# Fitting a nanobody to a Mangrovimonas sorting domain

How does a nanobody grip a patch of β-strands made mostly of valine, isoleucine, tyrosine and serine? It has to cover the nonpolar side chains while satisfying the backbone hydrogen-bonding groups of an adjoining loop. That was the problem posed by this target, a secretion system C-terminal sorting domain-containing protein from an unclassified Mangrovimonas.

Target sequence: MENNQIDLAKITYSKFSKELKVKASQGTNLKNVSVYNVLGQRILNKTRLNSNETSLIFSRVENQSYVVVIESSEGVFSKIIALNNL

Starting nanobody: QVQLVESGGGLVQAGDSLRLSCAASGLTSDSYVLGWFRQAPGREREFVASIMVRFNITYGTDSVKGRFAISRDNAKNTMYLQMNSLKPEDTAVYYCAAWPLGGPYRDYGYWGQGTQVTVSS

All structures and outcomes here were computed rather than measured, and real binding may differ. Numbering runs sequentially along each chain, with no antibody scheme.

In the starting model, CDR2 lay across the target's strands, while CDR3 and framework Phe47 met the target loop around Leu39. Each variant was compared with the parent sequence, meaning the best design up to that point.

## F55S

Predicted engagement of the target by the F55S variant waned sharply. In CDR2, Phe55 had rested against target Tyr36 and Val69, and with serine the nanobody could not be placed reliably. Serine was probably too small and polar to cover those strand residues, so Phe55 stayed.

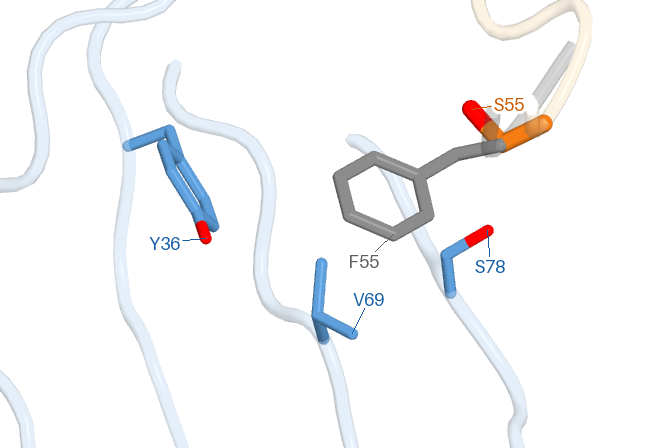
F55S laid onto the parent's pose, with the old side chain in gray, the new one in orange, and target Tyr36, Val69 and Ser78 in blue. Throughout, dashed lines are the polar contacts of just the one model drawn; the description keeps to bonds found in a majority of the models.

## F55M+G102L

All told, the F55M+G102L variant was predicted to bind far more weakly, and it was dropped without yielding a convincing complex. Methionine removed the ring beside target Tyr36, while leucine replaced a CDR3 glycine whose backbone hydrogen-bonded to that of target Gly40. Lost aromatic packing or a strained loop could each have been responsible.

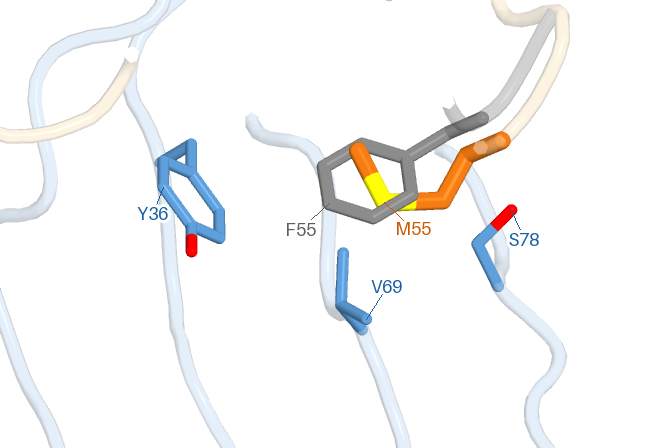
F55M with target Tyr36, Val69 and Ser78.

## M52T

Consider M52T, which greatly worsened modelled binding. Met52 in CDR2 had touched target Val38, Gly40 and Val67, where loop meets strand. Threonine gave no dependable binding mode, perhaps because it brought less nonpolar bulk and a hydroxyl to a greasy spot. The parent sequence was kept.

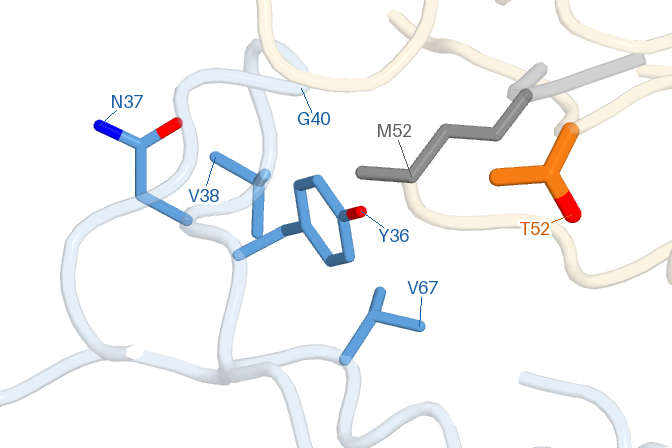
M52T with target Tyr36, Asn37, Val38, Gly40 and Val67.

## L101I

Predicted affinity for the L101I variant went down. Leu101 in CDR3 had lain against target Tyr36 and Gly40, whereas isoleucine kept only Tyr36. Since these side chains are isomers, branching next to the backbone seemed to be the problem, and leucine was retained.

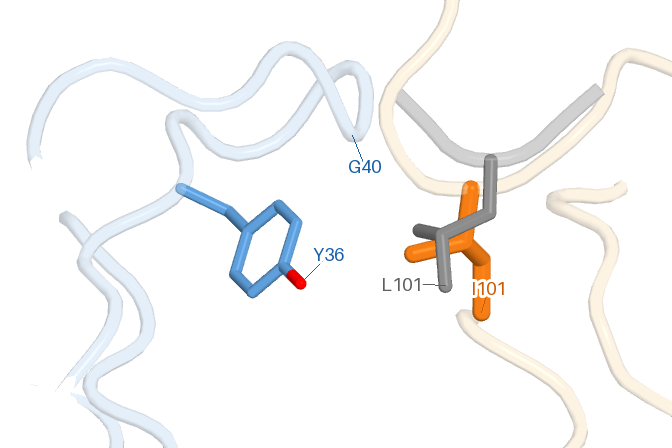
L101I with target Tyr36 and Gly40.

## W99H

Computed engagement by the W99H variant fell steeply. Trp99 in CDR3 had both pressed against target Leu39 and hydrogen-bonded to its backbone. Histidine can also donate a hydrogen bond, but its smaller, more polar ring presumably could not do both jobs. No trustworthy complex emerged, and Trp99 stayed.

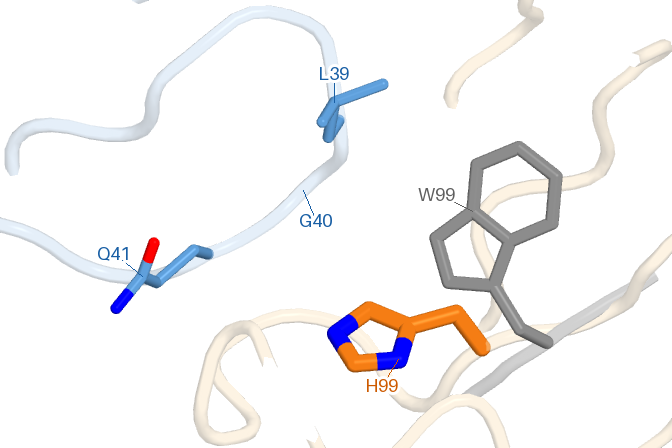
W99H with target Leu39, Gly40 and Gln41.

## G109A

Overall, the G109A variant was predicted to bind more strongly, and it became the parent sequence. Neither residue at this CDR3 position made lasting contact with the target. Elsewhere, however, binder Phe55 gained packing against target Ser78, and binder Gly102 added a backbone hydrogen bond to target Arg42. Alanine permits fewer backbone conformations than glycine, so it may have steadied the loop.

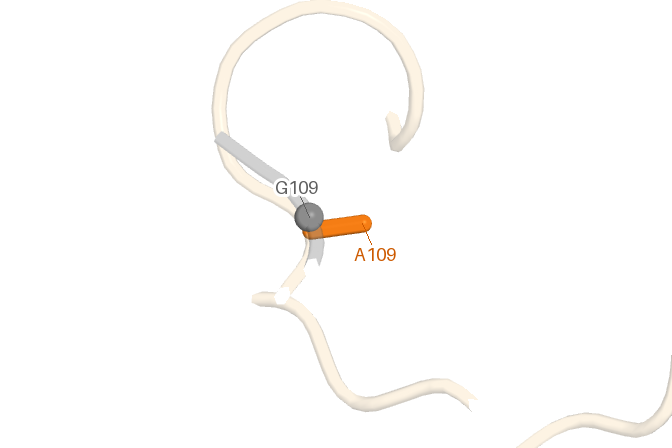
G109A, with no target residue near enough to draw.

## I57L+Y59L+W99F+L101F

Take I57L+Y59L+W99F+L101F, which made expected binding far worse and was discarded. In CDR2, Ile57 had covered target Val67, Ser78 and Ile80, and Tyr59 had covered Val38 and Ile80. In CDR3, W99F removed the donor to the target's Leu39 backbone, and L101F added bulk beside target Tyr36. All the replacements were hydrophobic, yet no reliable pose remained, and the blame could not be assigned to any one.

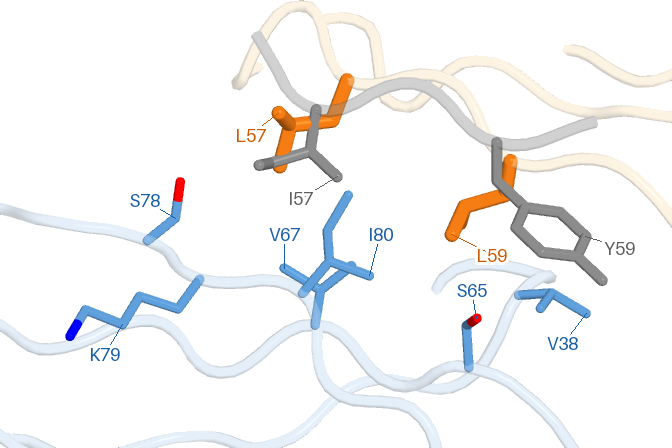
Y59L and I57L with target Val38, Ser65, Val67, Ser78 and Ile80.

## Y105F

Predicted affinity for the Y105F variant stayed about the same. Tyr105 in CDR3 had leaned on target Leu39, while phenylalanine only grazed Gln41, and the bond from binder Gly102 to target Arg42 disappeared. The contacts did not explain why those losses cost so little. The parent sequence was unchanged.

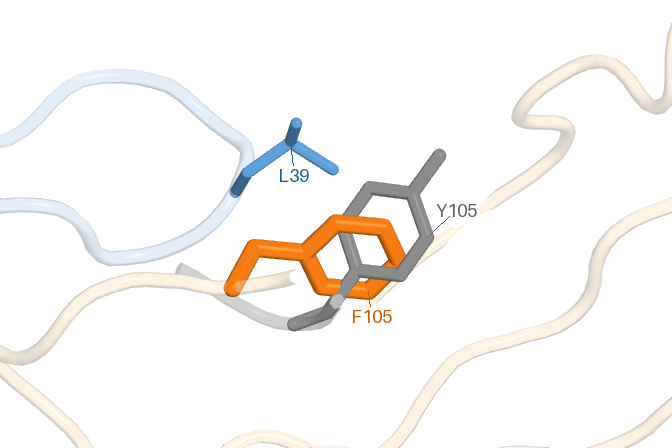
Y105F with target Leu39.

## I57V

Modelled engagement by the I57V variant persisted essentially unchanged. Valine, one carbon smaller, still reached target Val67 and Ile80, although both it and binder Phe55 lost touch with target Ser78. This suggested that the nonpolar partners mattered more than the serine. The variant did not replace the parent sequence.

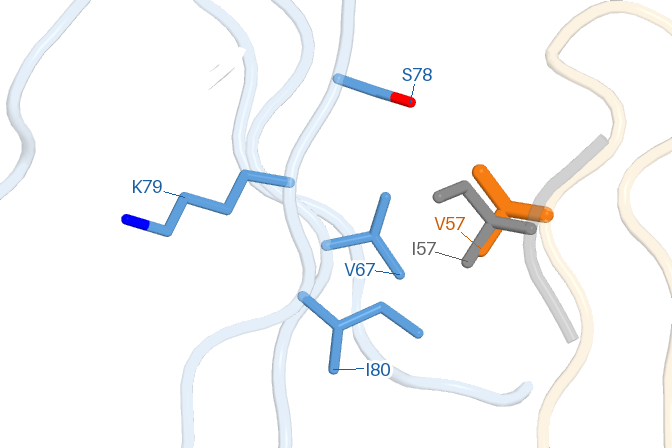
I57V with target Val67, Ser78, Lys79 and Ile80.

## L101V

The L101V variant was computed to bind far more weakly and was set aside. Where leucine had spanned target Tyr36 and Gly40, valine gave no credible arrangement. It is β-branched like isoleucine but shorter, so lost reach may have compounded an awkward shape.

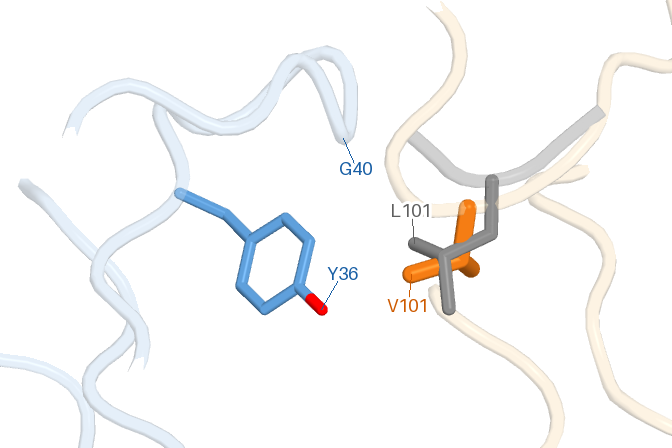
L101V with target Tyr36 and Gly40.

## F55Y+G103E+Y105F+Y108G

Consider F55Y+G103E+Y105F+Y108G, which improved predicted binding and became the parent sequence. Binder Tyr55 kept its ring against target Tyr36 and Val69 and added a hydrogen bond to Tyr36, though it left Ser78. Binder Met52 also lost contact with target Gly40.

In CDR3, Glu103 merely brushed the target loop, much as glycine had, Phe105 stayed on target Leu39, and position 108 made no stable contact before or after. The new hydrogen bond was a plausible contributor, but no variant tested F55Y alone.

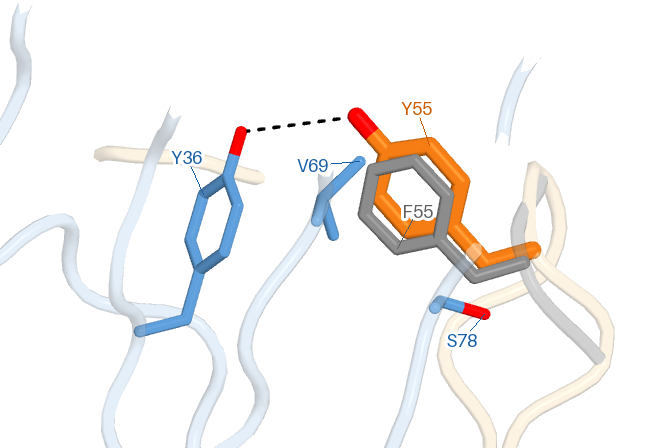
F55Y with target Tyr36, Val69 and Ser78.

## V33I+Y55L+L101I+F105V

Predicted engagement by the V33I+Y55L+L101I+F105V variant dropped sharply, leaving no well-defined complex, and the parent sequence stood. Val33 in CDR1 had only skimmed target Leu39 and Gly40. Y55L removed the ring and hydroxyl facing target Tyr36, F105V shrank a partner of target Leu39, and L101I had already been unfavorable alone. Several losses may have added up.

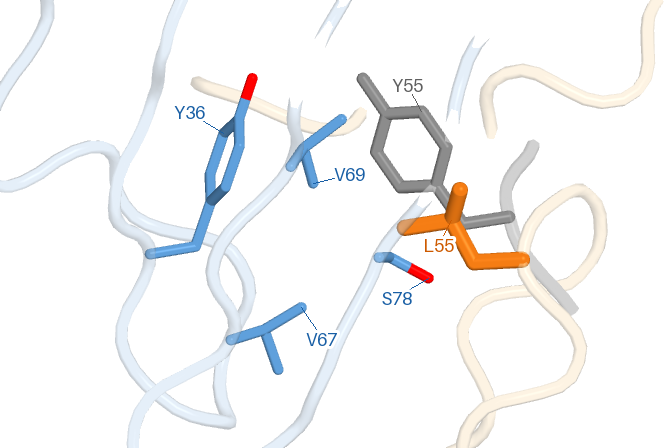
Y55L with target Tyr36, Val67, Val69 and Ser78.

## S50D+Y55L+L101K+E103Q

All told, the S50D+Y55L+L101K+E103Q variant was expected to bind much more weakly and was rejected. Ser50 in CDR2 had hydrogen-bonded to the backbone of target Val38. Aspartate there and lysine at 101 would have put charges against a largely nonpolar surface, while Y55L again removed a ring and E103Q altered a marginal contact. Without a reliable structure, the cause remained uncertain.

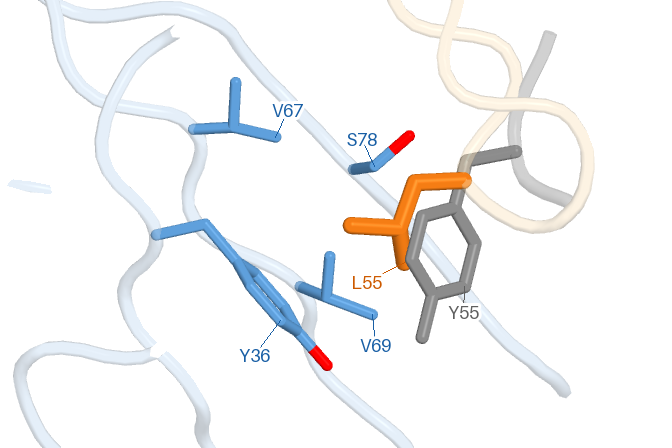
Y55L laid onto the parent's pose, with target Tyr36, Val67, Val69 and Ser78.

## S50L+L101M+G102E+F105K

Take S50L+L101M+G102E+F105K, which severely worsened computed binding and was not kept. Leucine could not reproduce the Ser50 hydroxyl, and glutamate may have distorted the stretch where binder Gly102 paired with the backbone of target Gly40 and Arg42. Methionine changed the shape facing target Tyr36, and lysine replaced a ring on target Leu39. No dependable pose remained, and these effects could not be separated.

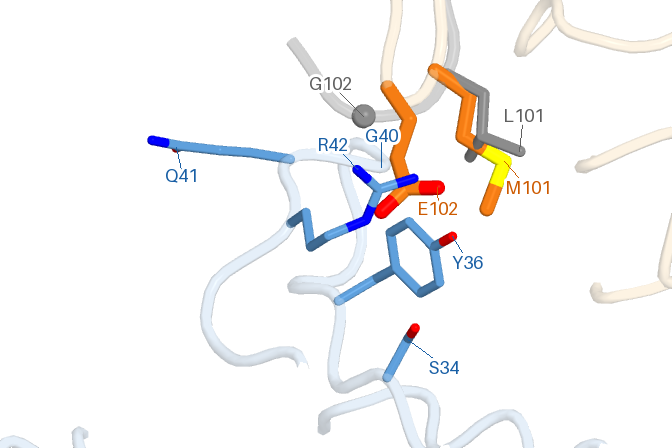
L101M and G102E laid onto the parent's pose, with target Ser34, Tyr36, Gly40, Gln41 and Arg42.

## M52I+I57V

Predicted affinity for the M52I+I57V variant went up, and both mutations were carried forward. Binder Met52 had by then been touching target Tyr36 and Val67, and isoleucine kept only Val67. Binder Val57 held target Val67 and Ile80 but lost Ser78, while binder Tyr59 regained Ile80.

More compact hydrophobic residues may have let CDR2 settle better on the strands. I57V had been neutral in an earlier background, but M52I was never tried alone, so the gain belonged to the pair.

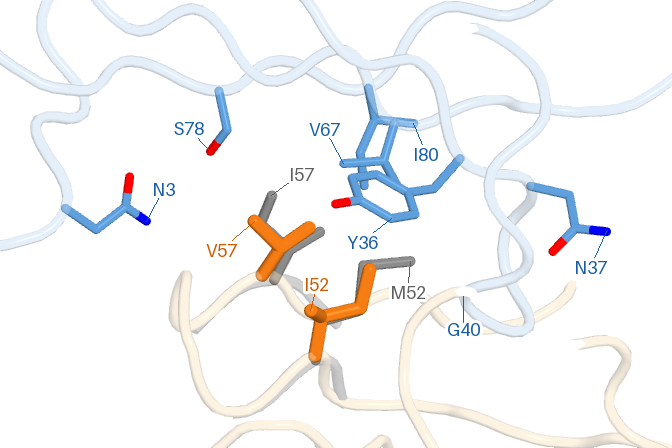
I57V and M52I with target residues including Tyr36, Val67, Ser78 and Ile80.

## R106L

Modelled engagement by the R106L variant waned, so arginine stayed. Neither side chain at this CDR3 position held a steady contact. Even so, binder Gly102 lost its hydrogen bond to target Arg42, and binder Pro104 came away from target Gln41, which suggested an indirect effect on loop shape.

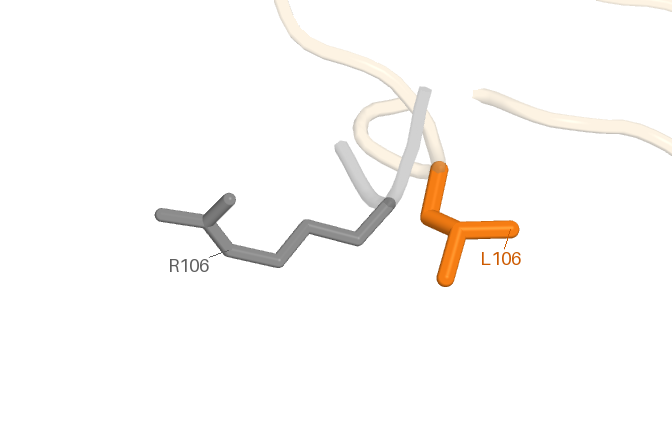
R106L, with no target residue near enough to draw.

## What the predictions favored

The best design carried M52I+F55Y+I57V+G103E+Y105F+Y108G+G109A. It was predicted to bind far better than the starting nanobody, with moderate confidence in its interface.

Final sequence: QVQLVESGGGLVQAGDSLRLSCAASGLTSDSYVLGWFRQAPGREREFVASIIVRYNVTYGTDSVKGRFAISRDNAKNTMYLQMNSLKPEDTAVYYCAAWPLGEPFRDGAYWGQGTQVTVSS

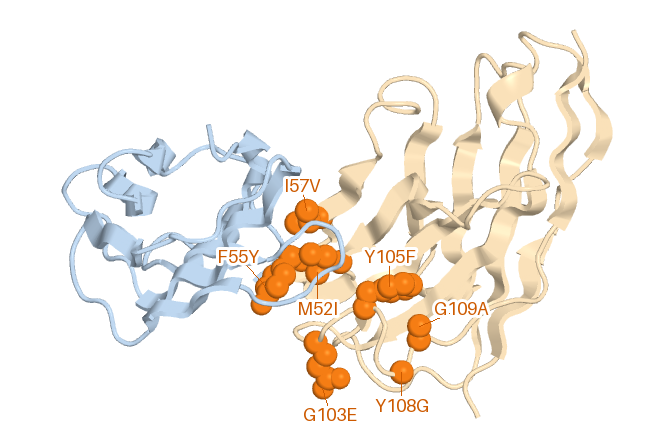
The final complex, with the target in pale blue, the binder in pale orange and the mutated side chains as orange spheres.

Over the target's strands, the predictions favored an aromatic ring at binder position 55. The final Tyr55 lay against target Tyr36, Val69 and Val76, although its earlier hydrogen bond was no longer evident. Compact hydrophobic residues at binder positions 52 and 57 covered target Val67, with Val57 and Tyr59 sharing target Ile80.

Around the target's loop, they favored the binder's aromatic Phe47, Trp99 and Phe105 against Leu39, along with hydrogen bonds to the target backbone from Ser50, Trp99 and Gly102. Leucine fared best at binder position 101, while Ala109 and Arg106 appeared to help indirectly.

The clearest things to avoid in the binder were small polar residues at 52 or 55, histidine at 99, β-branching at 101 and leucine at 106. Replacing Ser50 or Gly102, or adding charge at the nonpolar contacts, also looked unfavorable, though that evidence came only from combined mutations.